# Side-chain swaps in a nanobody against a Ferroplasma protein

The target was the integron-associated effector binding protein domain-containing protein from *Ferroplasma* sp. Type II.

Target sequence, possibly a single domain: MRYLIDTDVKLIGLKSPDGPVSAGKTFDNLERKLLSLKGRKFYGLSKLEGDNLTYFACVKVQEEDASKLGLQEIVLPKGEYEREVIVDWEEHIDQISEQFEKMESKNIVDPQRFFVEYYRSRKELILMVPIK

Starting nanobody, numbered sequentially: QVQLVESGGGSVQAGGSLRLSCAASGSTSNIFAMGWYRQAPGKQRELVAAILPGRLTSYADFVKGRFTISRDNAKNTVYLQMNSLKPEDTAVYYCKAIVRSPTSPYDFYDYWGQGTQVTVSS

The predicted pose of the binder on its target:
């Protein structure tokens, strides 16, 4: 469904050194650098930058100073997205990539913004595709 | 597990065309991205083209509109249409897939094909 993010979302996180292949280690590193995991909602962001597929492991910023934690500031830009929810996502992980492909057929993708995996709860995974 | 099989390589004269195919088999529903890489003798392997969810494509600068990547999801096959070939395009071309684990959303694996030779003569 079409979804409007009306204000930039400020995130902190880490760039995965080998794109998606090192994402698991990057989330582990992010968890170790955070002062607490309580209430933290994780984001996986991906896009093509030049010749590379880039992946970031992120959380929404709270009161932290990213540089003091050894983390980067990352902005999830405002704008229009195609948005879908996978309910009970831990039982449907094998559907994530297929769901992204289904979302592509509806609109022109904006190559300047991220594909988003937002792990909102243990029940809900939100997928977003940036659209023009 | 995903297996990748390239085909369509061969010899052509400069200015010619070739179409490479990469057929994926196995756990293909978890493919996150696919792409083509090439390696010329004495050089490092380099990205040629990639295709992501949302039909987003990316090309290395040296392609300059000559190559087109496409995907047939029904056959789990990715193509590289190569037009206006130049002698400097001579290389082994490899297909790569990035596959998400079916049980862990943060775990991704690279799979490579065996490569197919493209030779472009003057």
């Amino acid at each position: 469904m079409r979804y409007l993010i009306d204000t930039d979302v400020k995130l902190i996180g880490l760039k995965s050194p080998d794109g998606p292949v090192s994402a698991g280690k990057t989330f582990d590193n992010l968890e170790r650098k955070l002062l607490s995991l309580k209430g933290r909602k994780f984001y996986g962001l991906s896009k093509l930058e030049g010749d590379n597929l880039t992946y970031f492991a992120c959380v929404k910023v709270q009161e932290e100073d990213a540089s003091k934690l050894g983390l980067q500031e990352i902005v999830l830009p405002k704008g229009e997205y195609e948005r879908e929810v996978i309910v009970d996502w831990e039982e449907h992980i094998d559907q994530i990539s297929e769901q992204f492909e289904k979302m592509e057929s509806k609109n022109i993708v904006d190559p300047q913004r991220f594909f988003v995996e937002y792990y909102r709860s243990r029940k809900e995974l939100i997928l977003m595709v940036p659209i023009k | 597990q995903v297996q990748l099989v390239e085909s369509g390589g061969g010899s052509v004269q400069a200015g010619g065309s070739l179409r490479l195919s990469c057929a994926a088999s196995g756990s293909t529903s978890n493919i996150f991205a696919m792409g083509w890489y090439r390696q010329a003798p004495g050089k490092q392997r380099e990205l040629v083209a990639a295709i992501l969810p949302g039909r987003l494509t990316s090309y290395a600068d040296f392609v300059k509109g000559r190559f087109t990547i496409s995907r047939d999801n029904a056959k789990n096959t990715v193509y590289l249409q190569m037009n206006s070939l130049k002698p400097e395009d001579t290389a082994v071309y490899y297909c790569k897939a990035i596959v998400r684990s079916p049980t862990s959303p943060y775990d991704f694996y690279d799979y490579w094909g065996q490569g197919t030779q493209v030779t472009v003569s003057s």

All structures, and all gains or losses in binding, were computed rather than measured.

## Variant 1: F108L

Phe108, in the binder's CDR3, lay against target Pro20, Ala23 and Tyr55. With leucine there, predicted affinity decreased sharply, and the starting design remained the running best. The model could not place the variant reliably, which suggested that this hydrophobic patch needed the broad aromatic ring.

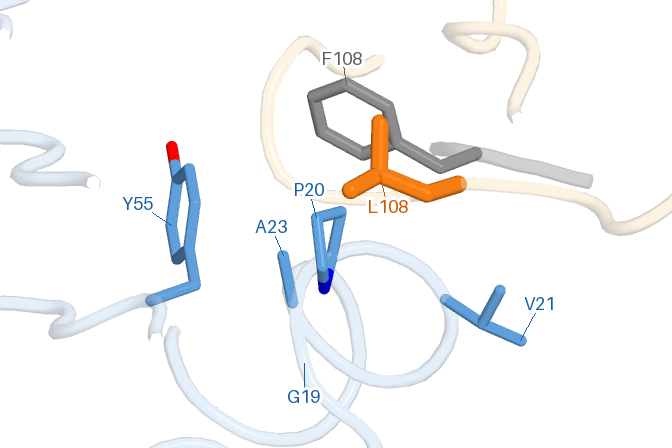
F108L laid onto the earlier pose, with the old side chain gray, the new one orange, and target Pro20, Ala23 and Tyr55 blue. Here and below, any dashes link polar atoms that lie close in one sampled model; only those that persist from model to model count as bonds in the text.

## Variant 2: Y106L

CDR3 Tyr106 rested on target Phe27 and Tyr119 and made a backbone-to-backbone hydrogen bond with Gly24. The leucine variant scored far below the running best. It had no dependable binding mode, perhaps because leucine lacked tyrosine's reach and polar tip.

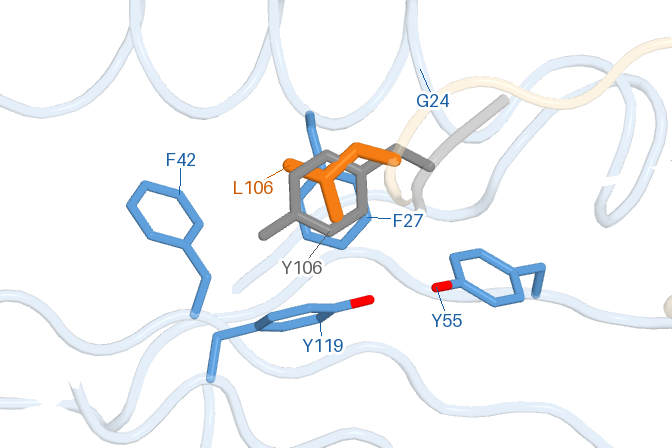
Y106L beside target Gly24, Phe27 and Tyr119.

## Variant 3: L56V

In CDR2, Leu56 contacted target Leu48 and Pro111. Shortening it to valine increased predicted affinity, and this variant became the running best. Val56 sat against target Val109, where a compact hydrophobic group may have fitted the loop more comfortably.

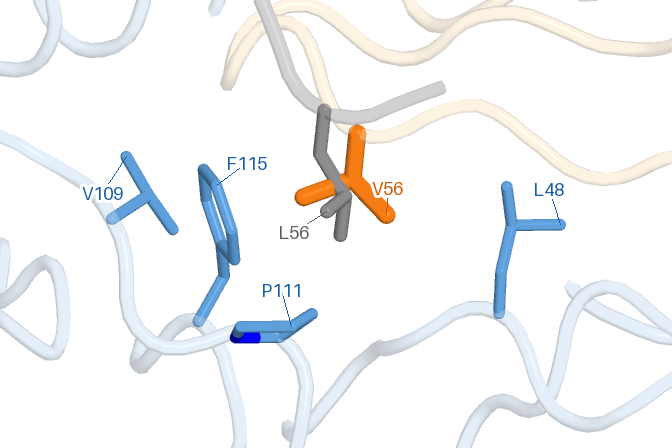
L56V among target Leu48, Val109, Pro111 and Phe115.

## Variant 4: T57W+I98W

CDR2 Thr57 grazed target Leu48, while CDR3 Ile98 leaned on target Pro20. The double swap was expected to be a much weaker binder and was dropped. Trp57 still only grazed Leu48, and Trp98 reached target Leu53 as well as Pro20. These contacts did not explain the loss, although either bulky ring may have been hard to accommodate.

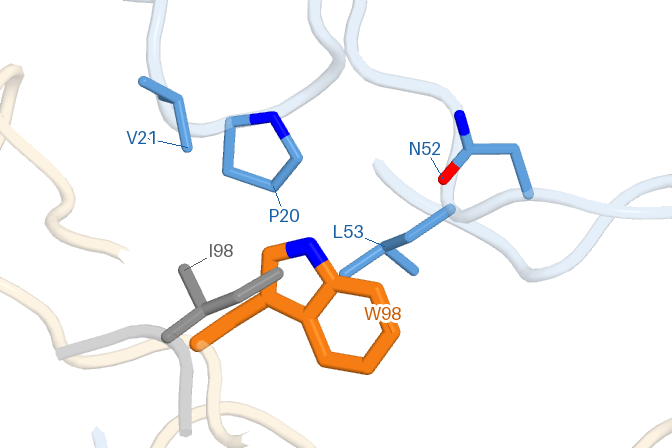
I98W near target Pro20, Val21 and Leu53.

## Variant 5: F32T+L52A

Phe32 of CDR1 covered target Pro20 and Leu53, and Leu52 of CDR2 met target Leu48. Shrinking both gave a variant that scored below the running best. Thr32 hydrogen-bonded to target Ser97, Ala52 still met Leu48, and binder Pro53 gained contact with target Phe115. Lost hydrophobic surface probably outweighed these gains, but neither swap was tested alone.

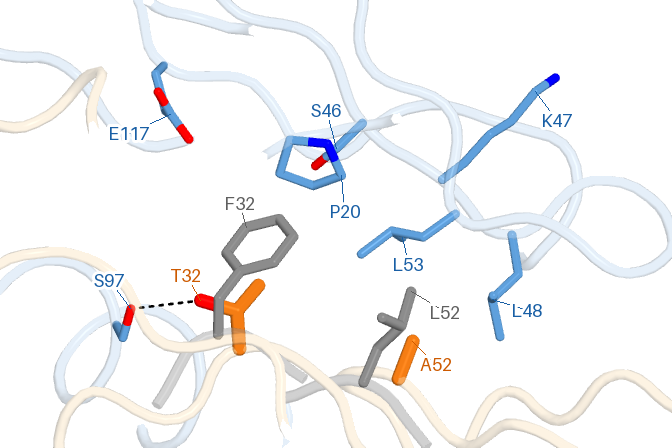
F32T+L52A with target Pro20, Leu48, Leu53 and Ser97.

## Variant 6: R55Y+T57L

In CDR2, the backbone of Arg55 hydrogen-bonded to target Glu104, and Thr57 brushed target Leu48. By the model, the variant was far less likely to bind, and it was discarded. No convincing complex emerged. Removing a positive charge near an acidic helix may have hurt, though the loss of Thr57, shared with variant 4, was also a suspect.

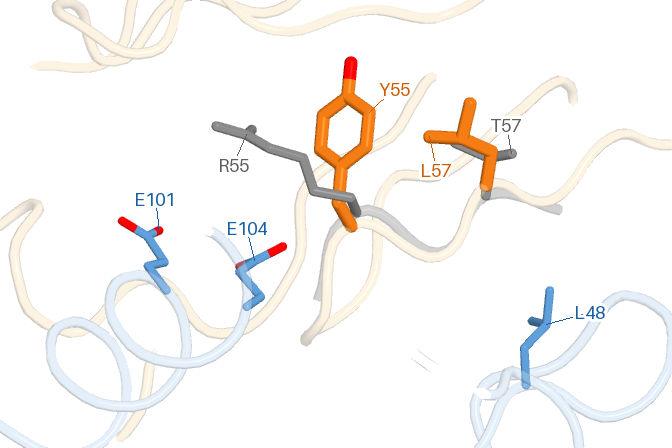
R55Y+T57L near target Leu48, Glu101 and Glu104.

## Variant 7: R100V+Y106R

CDR3 Arg100 lay along target Ile96 and formed a salt bridge with Glu117, while binder Tyr106 engaged target Gly24, Phe27 and Tyr119. Predicted affinity decreased steeply, so the running best stood. The variant's position on the target was uncertain. Losing the salt bridge was a plausible cause, but this pair alone could not establish it.

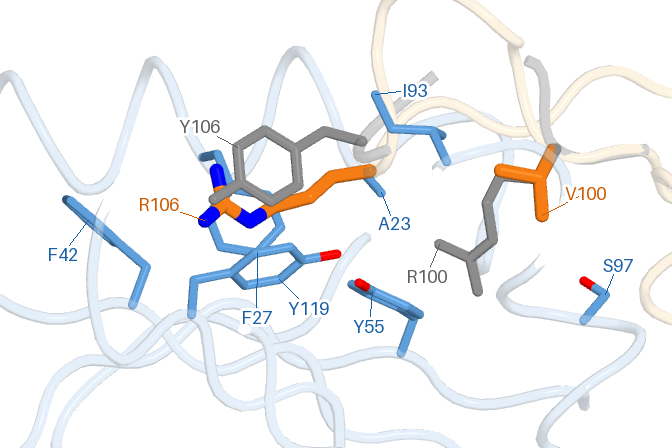
R100V+Y106R laid onto the earlier pose, with target Phe27, Ile93, Ser97 and Tyr119.

## Variant 8: G54F

Gly54 of CDR2 used its backbone to hydrogen-bond with target Glu104. Phenylalanine here scored far below the running best. The ring met target Glu101 and binder Arg55 gained a salt bridge to Glu104, but the hydrogen bond from position 54 disappeared. The loop probably relied on glycine's small size or backbone freedom to approach the helix.

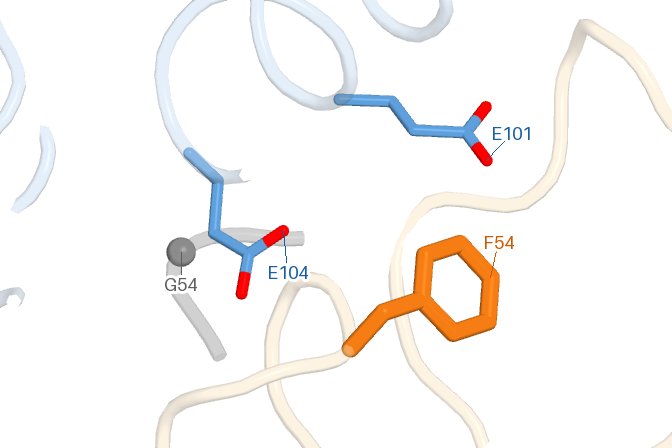
G54F beside target Glu101 and Glu104, with the old binder laid onto the new pose.

## Variant 9: Y106R+D110E

Binder Tyr106 touched target Gly24, Phe27 and Tyr119, whereas Asp110, further along CDR3, only skimmed target Val21. This pair was expected to give a stronger binder and was carried forward.

Arg106 gave up Tyr119 but kept the Gly24 hydrogen bond and Phe27 contact, adding a salt bridge to target Glu31. Glu110 remained marginal, and binder Leu52 gained contact with target Glu104. Arginine's long stem and charged tip seemed suited to an aromatic patch bordered by an acid, although the credit belonged to the pair. Its acceptance here also pointed toward R100V as the trouble in variant 7.

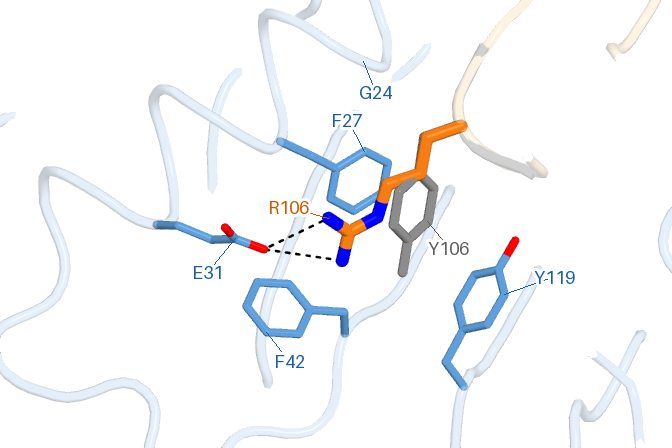
Y106R with target Gly24, Phe27, Glu31 and Tyr119.

## Variant 10: Y59W+F108N

CDR2 Tyr59 made glancing contact with target Gly50, and binder Phe108 occupied the target patch of Pro20, Ala23 and Tyr55. The model rated the variant much less likely to bind, and it was set aside. It found no reliable docked arrangement. A polar amide probably suited that patch poorly, though Y59W may have contributed.

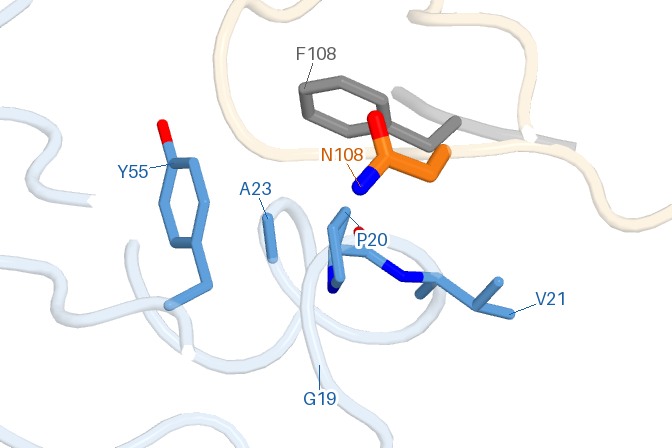
F108N laid onto the earlier pose, near target Pro20, Ala23 and Tyr55.

## Variant 11: N30R+P102N

CDR1 Asn30 lightly touched target Asp94 and Ser97, and CDR3 Pro102 pressed on Asp94. Together the swaps scored far below the running best. Arg30 now lay against Asp94, while Asn102 merely brushed target Ile93. Neighboring contacts shifted too, and binder Arg55 lost a hydrogen bond to the backbone of target Ser105. Removing proline may have loosened CDR3, but the effects could not be separated.

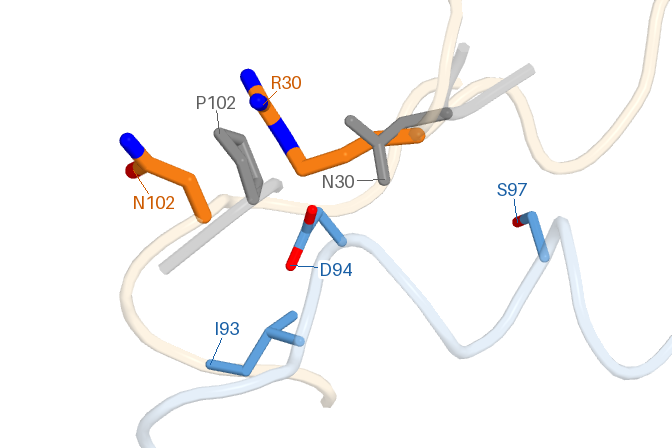
N30R+P102N beside target Ile93, Asp94 and Ser97.

## Variant 12: F32N

Binder Phe32 sat on target Pro20 and Leu53. Asparagine left predicted affinity essentially unchanged and was not adopted. Asn32 only grazed those residues and target Ser97, and the hydrogen bond from binder Arg55 to target Ser105 was lost. The ring thus appeared dispensable, which cast suspicion on L52A in variant 5 without clearing F32T.

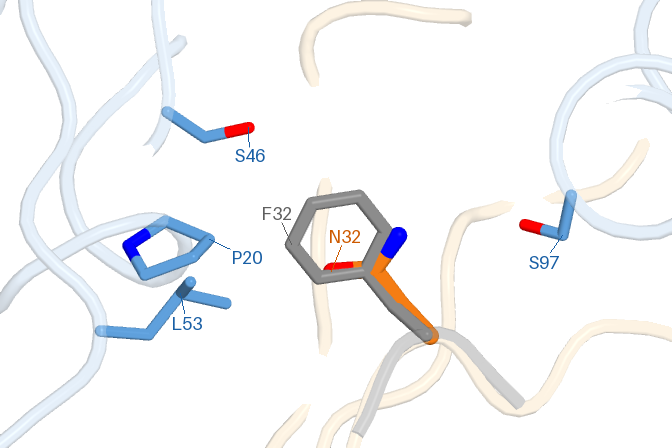
F32N near target Pro20, Ser46, Leu53 and Ser97.

## Variant 13: F108A

This swap removed the binder ring that spanned target Pro20, Ala23 and Tyr55. A large decrease in predicted affinity followed, and Phe108 stayed. Ala108 reached only target Pro20 and Val21, while CDR2 lost contacts with target Glu104 and Ser105. The ring seemed to help seat the whole nanobody.

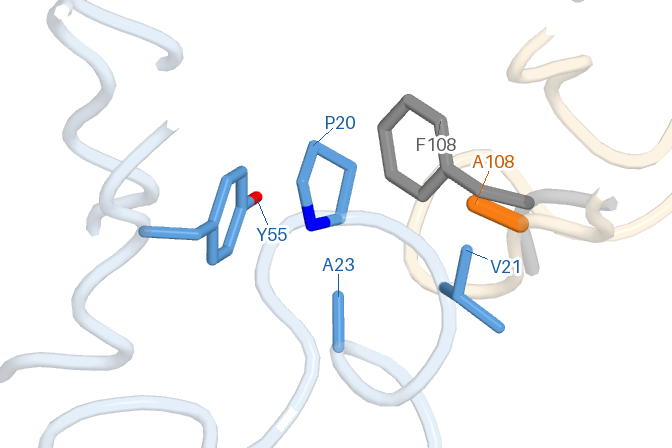
F108A with target Pro20, Val21, Ala23 and Tyr55.

## Variant 14: S104V

CDR3 Ser104 scarcely reached target Ile93. The valine variant scored about level with the running best, which was retained. Val104 made the same faint contact, so its extra hydrophobic surface apparently went unused.

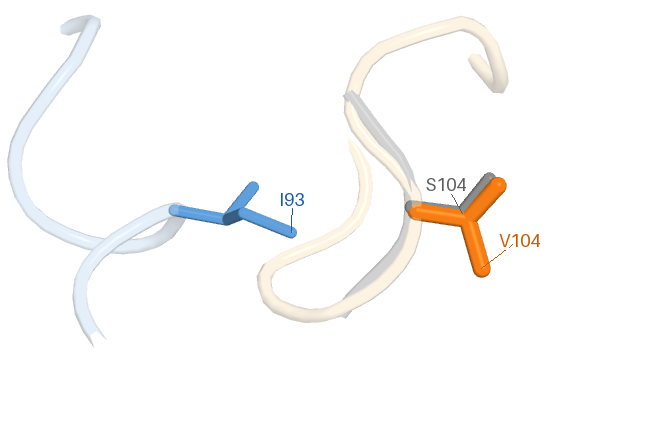
S104V beside target Ile93.

## Variant 15: E110T

Binder Glu110 sat at the fringe of the interface, near target Val21. With threonine, the nanobody was expected to be a weaker binder, so glutamate was kept. Thr110 was equally peripheral, but binder Leu52 and Arg55 lost contacts with target Glu104 and Ser105, respectively. Local contacts offered no explanation, and the effect may have come through charge or loop shape.

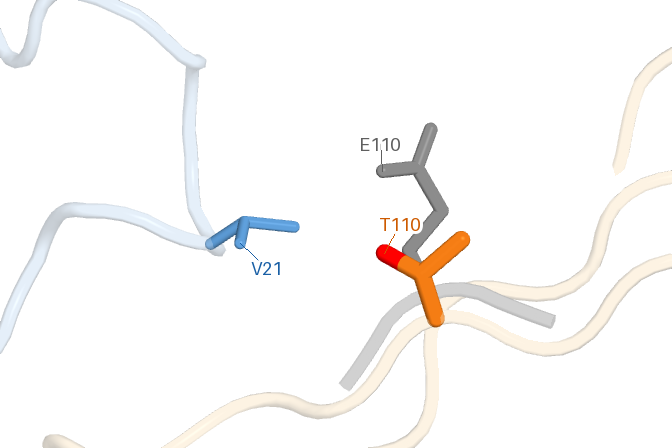
E110T beside target Val21.

## Variant 16: P53L

Pro53 of CDR2 rested against target Glu101. Predicted affinity increased with leucine, making this variant the running best. Binder Leu53 contacted target Ser97, Phe100, Glu101 and Phe115. Nearby, binder Leu52 traded target Glu104 for Lys47 and Leu53, and the backbone of binder Ile31 gained a hydrogen bond to target Ser97. Fuller hydrophobic packing against the target's phenylalanines likely outweighed the loss of binder Arg55's bond to Ser105.

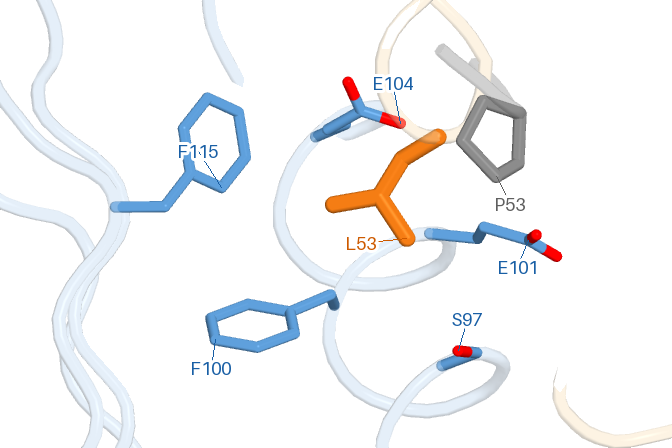
P53L among target Ser97, Phe100, Glu101 and Phe115.

## The combined design: P53L+L56V+Y106R+D110E

The best design overall scored far above the starting nanobody, and its interface was predicted with confidence.

Final sequence: QVQLVESGGGSVQAGGSLRLSCAASGSTSNIFAMGWYRQAPGKQRELVAAILLGRVTSYADFVKGRFTISRDNAKNTVYLQMNSLKPEDTAVYYCKAIVRSPTSPRDFYEYWGQGTQVTVSS

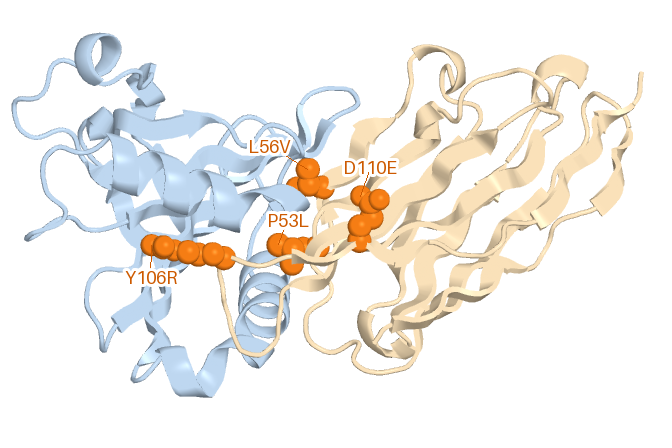
The final complex, with the target pale blue, the binder pale orange and the side chains changed by P53L+L56V+Y106R+D110E as orange spheres.

## What the target wanted from a binder

In CDR3, the predictions favored an aromatic ring at position 108, against target Pro20, Ala23 and Tyr55. Position 106 suited a long side chain with a polar tip, with arginine reaching target Glu31 and improving the prediction alongside Glu110. Arg100, paired with target Glu117, also appeared worth keeping.

In CDR2, they favored closely fitted hydrophobic residues: leucine at 53 against target Phe100 and Phe115, valine at 56 against target Val109 and, less certainly, leucine at 52. Glycine at 54 preserved a backbone hydrogen bond to target Glu104. Elsewhere, binder positions 32 and 104 tolerated asparagine and valine, respectively, without benefit.

The predictions disfavored smaller residues at 108, leucine at 106, bulk at 54 and threonine at 110. Pairs that enlarged Thr57, or replaced Asn30 and Pro102, also fared poorly, although no single swap could be blamed.